The starting design was a 67-residue helical minibinder that lay with its first and third helices against the target, a right-handed beta helix domain-containing protein from a Marinimicrobia bacterium. All structures described here were predicted, and every outcome was computed from them rather than measured.

Target sequence: MLKVIIIMFSSFSALFSTTLQEAYNQSSSYEDYDKYVILNNETIYSGGLGIYEGNVFIDCNGATIDLQSGQGIWVYADEQYPSSLDIQECTITNGLYYGLSYGGISYGNVVNCNFHSTNFGIKLFDESNVSITNSIFINQQSMGIGVYTEEPIINGDYIVFWNNEDNCMENCPG

Starting binder sequence: DLPLKFFERILEQIKRDYDDPEEISSAEEVIEIAKDHDEEINKKIFELFWANGGNFAKLLDAILAEQ

The binder's first helix crossed a largely aromatic surface, from target Tyr52 and Tyr81 past Trp74 to Tyr97 and Phe120. Binder Lys5, Arg9 and Asp17 formed salt bridges with target Asp78, Asp126 and Lys123, respectively. From the third helix, binder Phe46 and Trp50 covered target Gly50 and Trp74. Each mutant was built on the best design so far and compared with it.

The first mutant combined lysine 5 to aspartate, aspartate 20 to tyrosine and glycine 54 to threonine, and was predicted to destabilize the complex severely. Binder Lys5 had paired with target Asp78, Asp20 had hydrogen-bonded to target Tyr97, and Gly54 had made a backbone hydrogen bond with target Gln71. The mutant could not be placed reliably. Charge repulsion, a lost hydrogen bond or strain in the glycine loop could each have contributed.

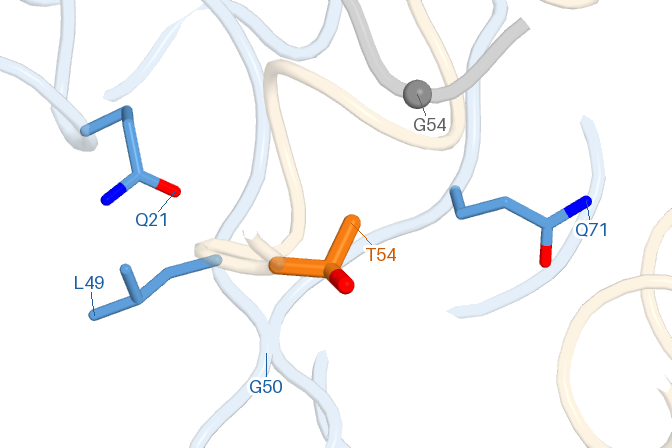
Glycine 54 to threonine, overlaid on the earlier pose, with the old residue in gray, the new side chain in orange and target Gln21, Leu49, Gly50 and Gln71 in blue. In every panel, a dashed line is a polar contact in that particular model; the discussion ignores those that don't recur across predictions.

Changing aspartate 17 to asparagine lowered predicted affinity. The aspartate had paired with target Lys123, hydrogen-bonded to Tyr148 and rested against Phe120, whereas the mutant had no dependable binding position. Because asparagine keeps the shape but removes the charge, the salt bridge probably helped to hold this pose.

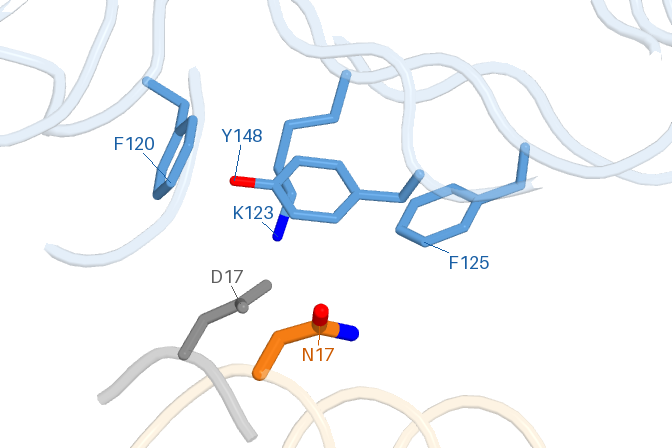
Aspartate 17 to asparagine, with target Phe120, Lys123, Phe125 and Tyr148.

Glutamate 39 to lysine left predicted binding essentially unchanged and was not kept. This third-helix glutamate had only grazed target Tyr81, and the lysine made no lasting contact, consistent with a peripheral site that tolerated either charge.

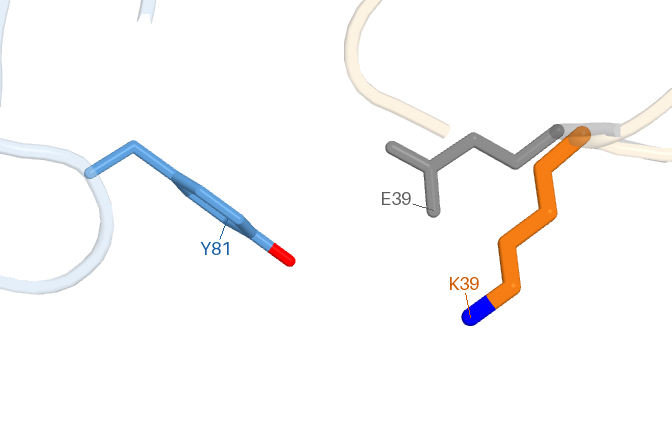
Glutamate 39 to lysine, with target Tyr81.

Phenylalanine 46 to tryptophan was computed to be favorable and was carried forward. Both rings reached from the third helix to target Gly50, Tyr52 and Trp74. With the partners unchanged, the larger indole presumably covered the same patch more fully, using the room that a glycine leaves beside aromatic neighbors.

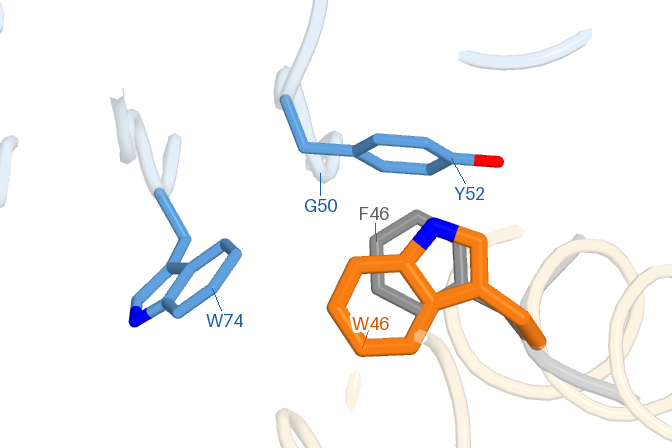
Phenylalanine 46 to tryptophan, with target Gly50, Tyr52 and Trp74.

A mutant pairing leucine 2 to arginine with isoleucine 14 to valine was predicted to strengthen binding and became the best design so far. Binder Arg2 kept the leucine's contacts with target Tyr52 and Tyr81, adding a salt bridge to Asp78 and a hydrogen bond to the Tyr52 backbone. Binder residue 14 remained marginal to the interface. Elsewhere, binder Gln13 gained hydrogen bonds to target Trp74 and Tyr98, while binder Tyr18 lost its bond to target Lys123. The arginine offered a plausible explanation, but neither mutation was tested alone.

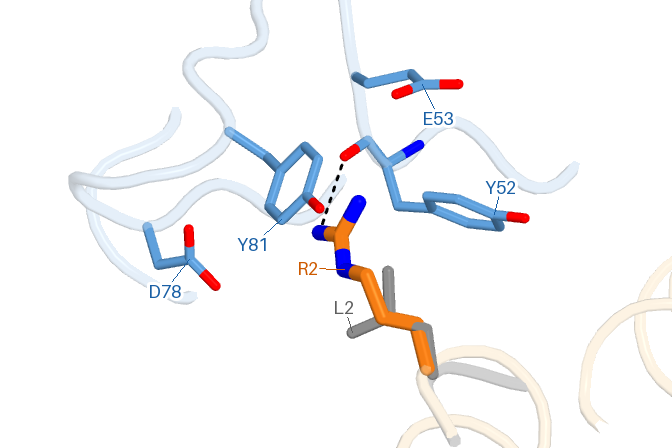
Leucine 2 to arginine, with target Tyr52, Glu53, Asp78 and Tyr81.

With aspartate 17 to lysine, predicted affinity fell sharply. The aspartate had been contacting target Tyr98 and Phe120 and pairing with Lys123, and no reliable arrangement emerged for the mutant. A likely cause was that the new lysine brought a positive charge toward target Lys123 without finding other partners.

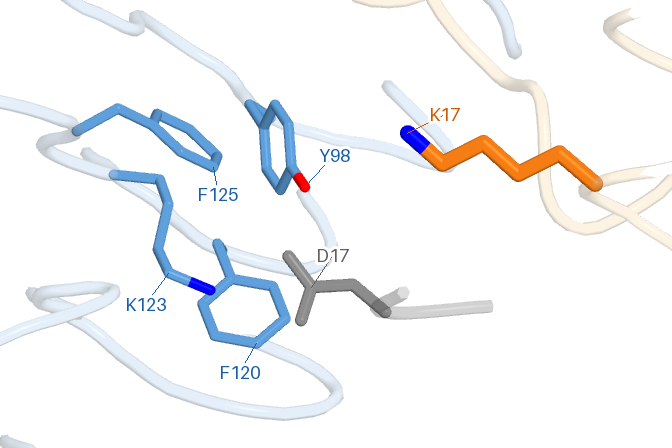
Aspartate 17 to lysine, overlaid on the earlier pose, with target Tyr98, Phe120, Lys123 and Phe125.

Aspartate 17 to arginine was computed to be neutral, and the aspartate was retained. The arginine gave up the salt bridge to target Lys123 but lay against target Leu96 and Tyr97, hydrogen-bonding to the Leu96 backbone and to Gln141. These alternative contacts apparently offset the loss, so positive charge alone could not explain the lysine result.

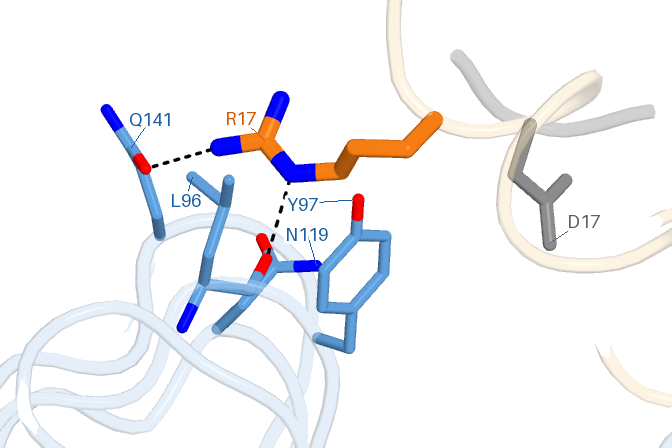
Aspartate 17 to arginine, with the earlier binder overlaid on the new pose beside target Leu96, Tyr97, Asn119 and Gln141.

Arginine 2 to phenylalanine together with glutamate 23 to isoleucine made no appreciable difference in silico, and neither was adopted. Binder Phe2 still met target Tyr52 and Tyr81 but lacked the arginine's polar bonds, and residue 23 lost its faint contact with target Tyr97. The binder shifted, bringing its Lys5 and Phe6 against target Tyr81 and giving up contacts with Tyr98. Aromatic packing in the new pose may have compensated for the missing salt bridge.

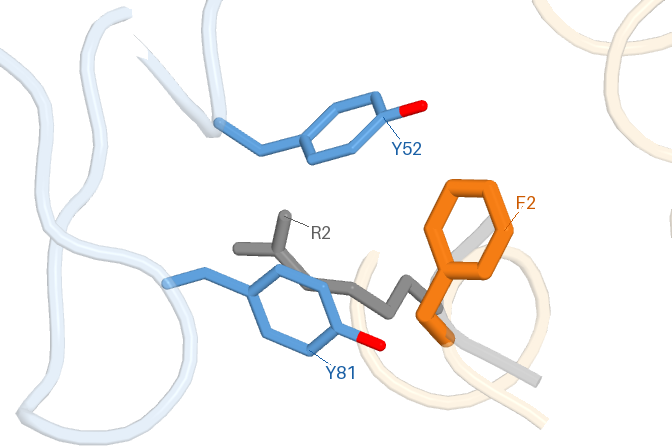
Arginine 2 to phenylalanine, with the earlier binder overlaid on the new pose beside target Tyr52 and Tyr81.

After valine 14 to tyrosine, predicted affinity held steady, so the valine stayed. Where valine had only brushed target Gln71 and Tyr97, tyrosine lay against both and hydrogen-bonded to Gln71. However, binder Arg9 and Gln13 lost interactions with target Trp74, suggesting that the larger side chain merely traded contacts in one place for contacts in another.

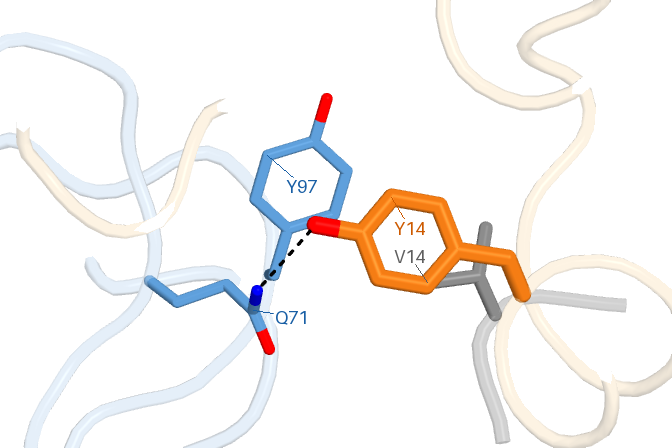
Valine 14 to tyrosine, with target Gln71 and Tyr97.

Arginine 2 to lysine was predicted to weaken binding. Lysine preserved the charge and the packing with target Tyr52 and Tyr81, but formed neither the Asp78 salt bridge nor the bond to the Tyr52 backbone. Taken with the phenylalanine mutant, this suggested that a flat group suited the site beside these tyrosines, and that a positive charge was not sufficient.

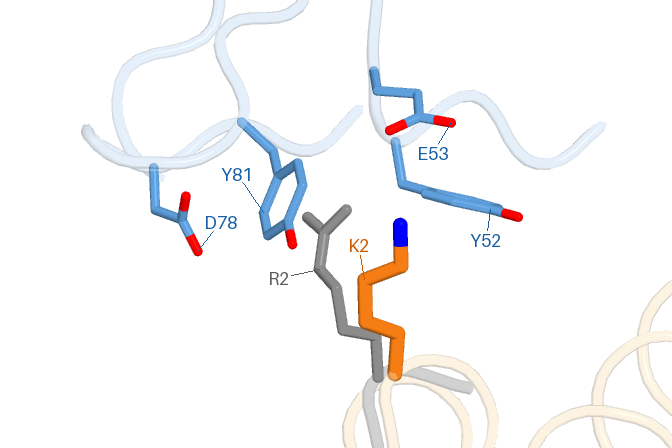
Arginine 2 to lysine, with target Tyr52, Glu53, Asp78 and Tyr81.

The phenylalanine 6 to valine mutant underperformed in silico. Phenylalanine had spanned target Tyr52, Trp74 and Tyr76, whereas valine no longer reached Tyr76. The short, branched side chain probably left this aromatic cluster incompletely covered.

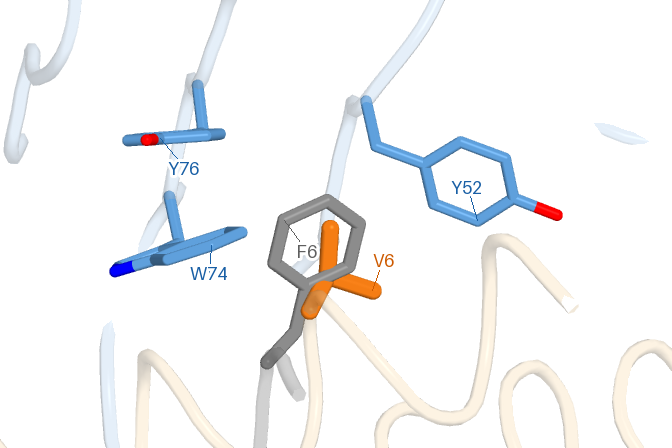
Phenylalanine 6 to valine, with target Tyr52, Trp74 and Tyr76.

Phenylalanine 6 to methionine was predicted to stabilize the complex and gave the new best design so far. Methionine maintained contact with target Tyr52, Trp74 and Tyr76. Binder Arg9 gained a hydrogen bond to target Tyr76 and binder Tyr18 regained its bond to target Lys123, although binder Arg2 lost its bond to the target backbone. A long, flexible side chain may have supplied the reach that valine lacked while fitting among the rings more easily than phenylalanine.

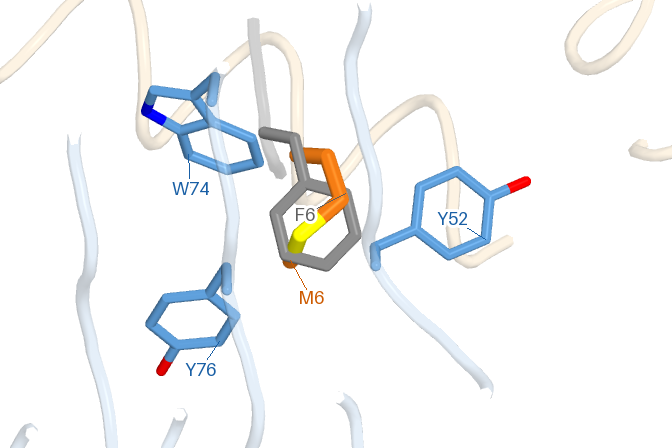
Phenylalanine 6 to methionine, with target Tyr52, Trp74 and Tyr76.

The combination of arginine 9 to alanine, isoleucine 10 to threonine and arginine 16 to alanine was computed to be strongly unfavorable. Binder Arg9 had lain across target Trp74 and Tyr76 and hydrogen-bonded to the latter, while alanine scarcely reached Trp74. Binder Thr10 stayed against target Trp74 and added a hydrogen bond to it, and residue 16 exchanged a light touch on target Phe125 for contact with Tyr148. Removing Arg9 was the most visible loss, though its effect was not isolated.

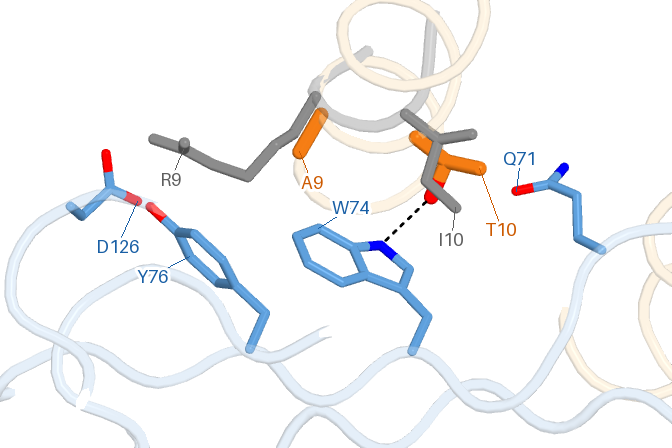
Arginine 9 to alanine and isoleucine 10 to threonine, with target Gln71, Trp74, Tyr76 and Asp126.

With isoleucine 10 to valine, alanine 27 to glycine and leucine 59 to threonine, predicted affinity rose, and all three were carried forward. Binder Val10 touched target Trp74 as isoleucine had, while binder positions 27 and 59 had no persistent target contact before or after. Binder Gln13 gained a hydrogen bond to target Ser101, and binder Pro3 and Trp50 lost contact with target Tyr52 and Gln21, respectively. These small changes did not clearly explain the improvement.

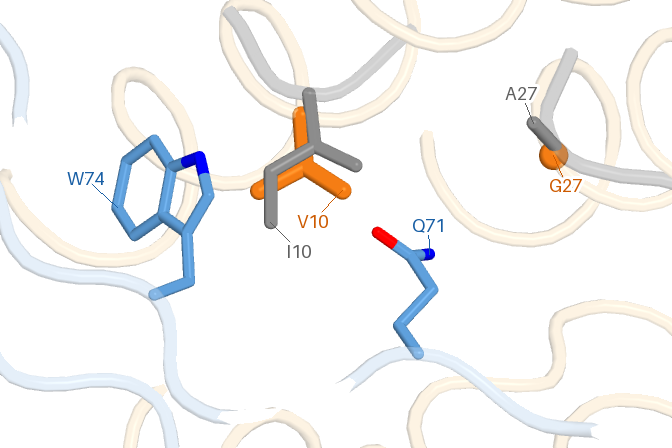
Isoleucine 10 to valine and alanine 27 to glycine, with target Gln71 and Trp74.

A mutant carrying aspartate 17 to alanine, aspartate 20 to asparagine and tryptophan 50 to valine was predicted to weaken binding greatly. The aspartates had engaged target Lys123 and Tyr97, and the tryptophan had covered target Gly48, Leu49, Gly50, Gln71 and Trp74. No trustworthy pose remained. Losing a salt bridge and a broad ring together could account for this, but their separate contributions were unknown.

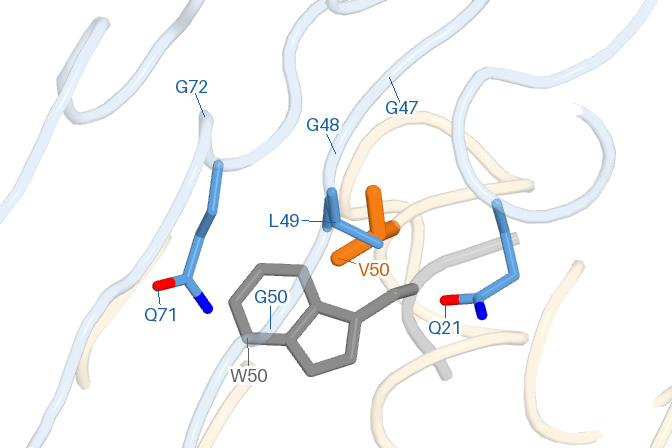
Tryptophan 50 to valine, overlaid on the earlier pose, with target Gln21, Gly47, Gly48, Leu49, Gly50, Gln71 and Gly72.

Valine 14 to leucine combined with aspartate 17 to phenylalanine underperformed by a wide margin in silico. The valine had only skimmed target Gln71, whereas the aspartate had paired with target Lys123, and the mutant's placement was uncertain. Since position 14 had earlier accepted tyrosine, an uncompensated loss of the salt bridge seemed the likelier cause, although leucine could not be excluded.

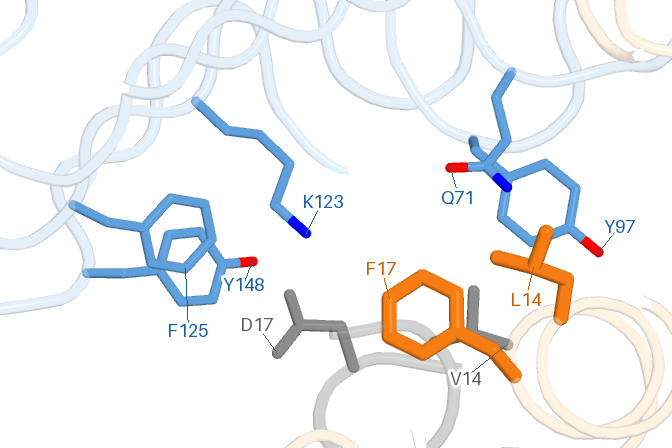
Aspartate 17 to phenylalanine and valine 14 to leucine, overlaid on the earlier pose, with target Gln71, Tyr97, Lys123, Phe125 and Tyr148.

The best design overall differed from the start in carrying Arg2, Met6, Val10, Val14, Gly27, Trp46 and Thr59. It far outperformed the starting design in silico, and its interface was predicted with confidence.

Final binder sequence: DRPLKMFERVLEQVKRDYDDPEEISSGEEVIEIAKDHDEEINKKIWELFWANGGNFAKTLDAILAEQ

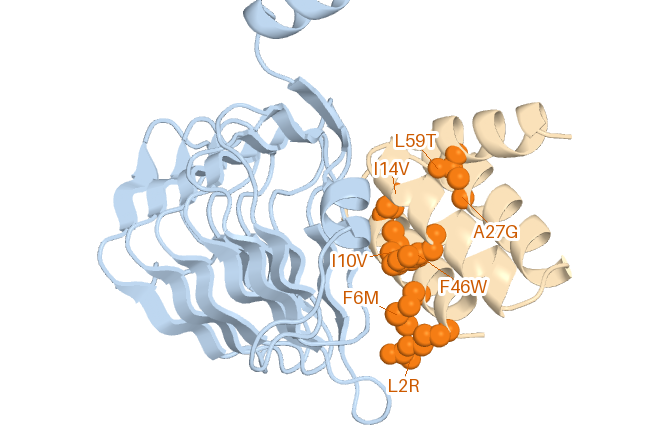
The whole final complex, with the target in pale blue, the binder in pale orange and the side chains that differ from the start as orange spheres.

Overall, the predictions favored a binder that covered target Tyr52, Trp74 and Tyr76 with long or broad side chains. The clearest cases were methionine at binder position 6 and tryptophan at 46, each supported by a single mutation. Around them, the favored interface placed arginine at 9 across target Trp74 and Tyr76, a small hydrophobic residue at 10, and tryptophan at 50 over the target's glycine-rich stretch, although these were only varied in combination. Arginine at binder position 2 supplied both a flat group for the target tyrosines and a partner for target Asp78.

At the other end of the first helix, the predictions favored keeping binder Asp17 opposite target Lys123, with binder Gln13, Tyr18 and Asp20 providing nearby hydrogen bonds. Arginine was the only tested replacement that matched Asp17, and it used different partners. The predictions argued against lysine at binder position 2, valine at 6, asparagine or lysine at 17, and combinations that removed several established contacts at once. Extra bulk at 14 and a charge reversal at 39 brought no computed benefit.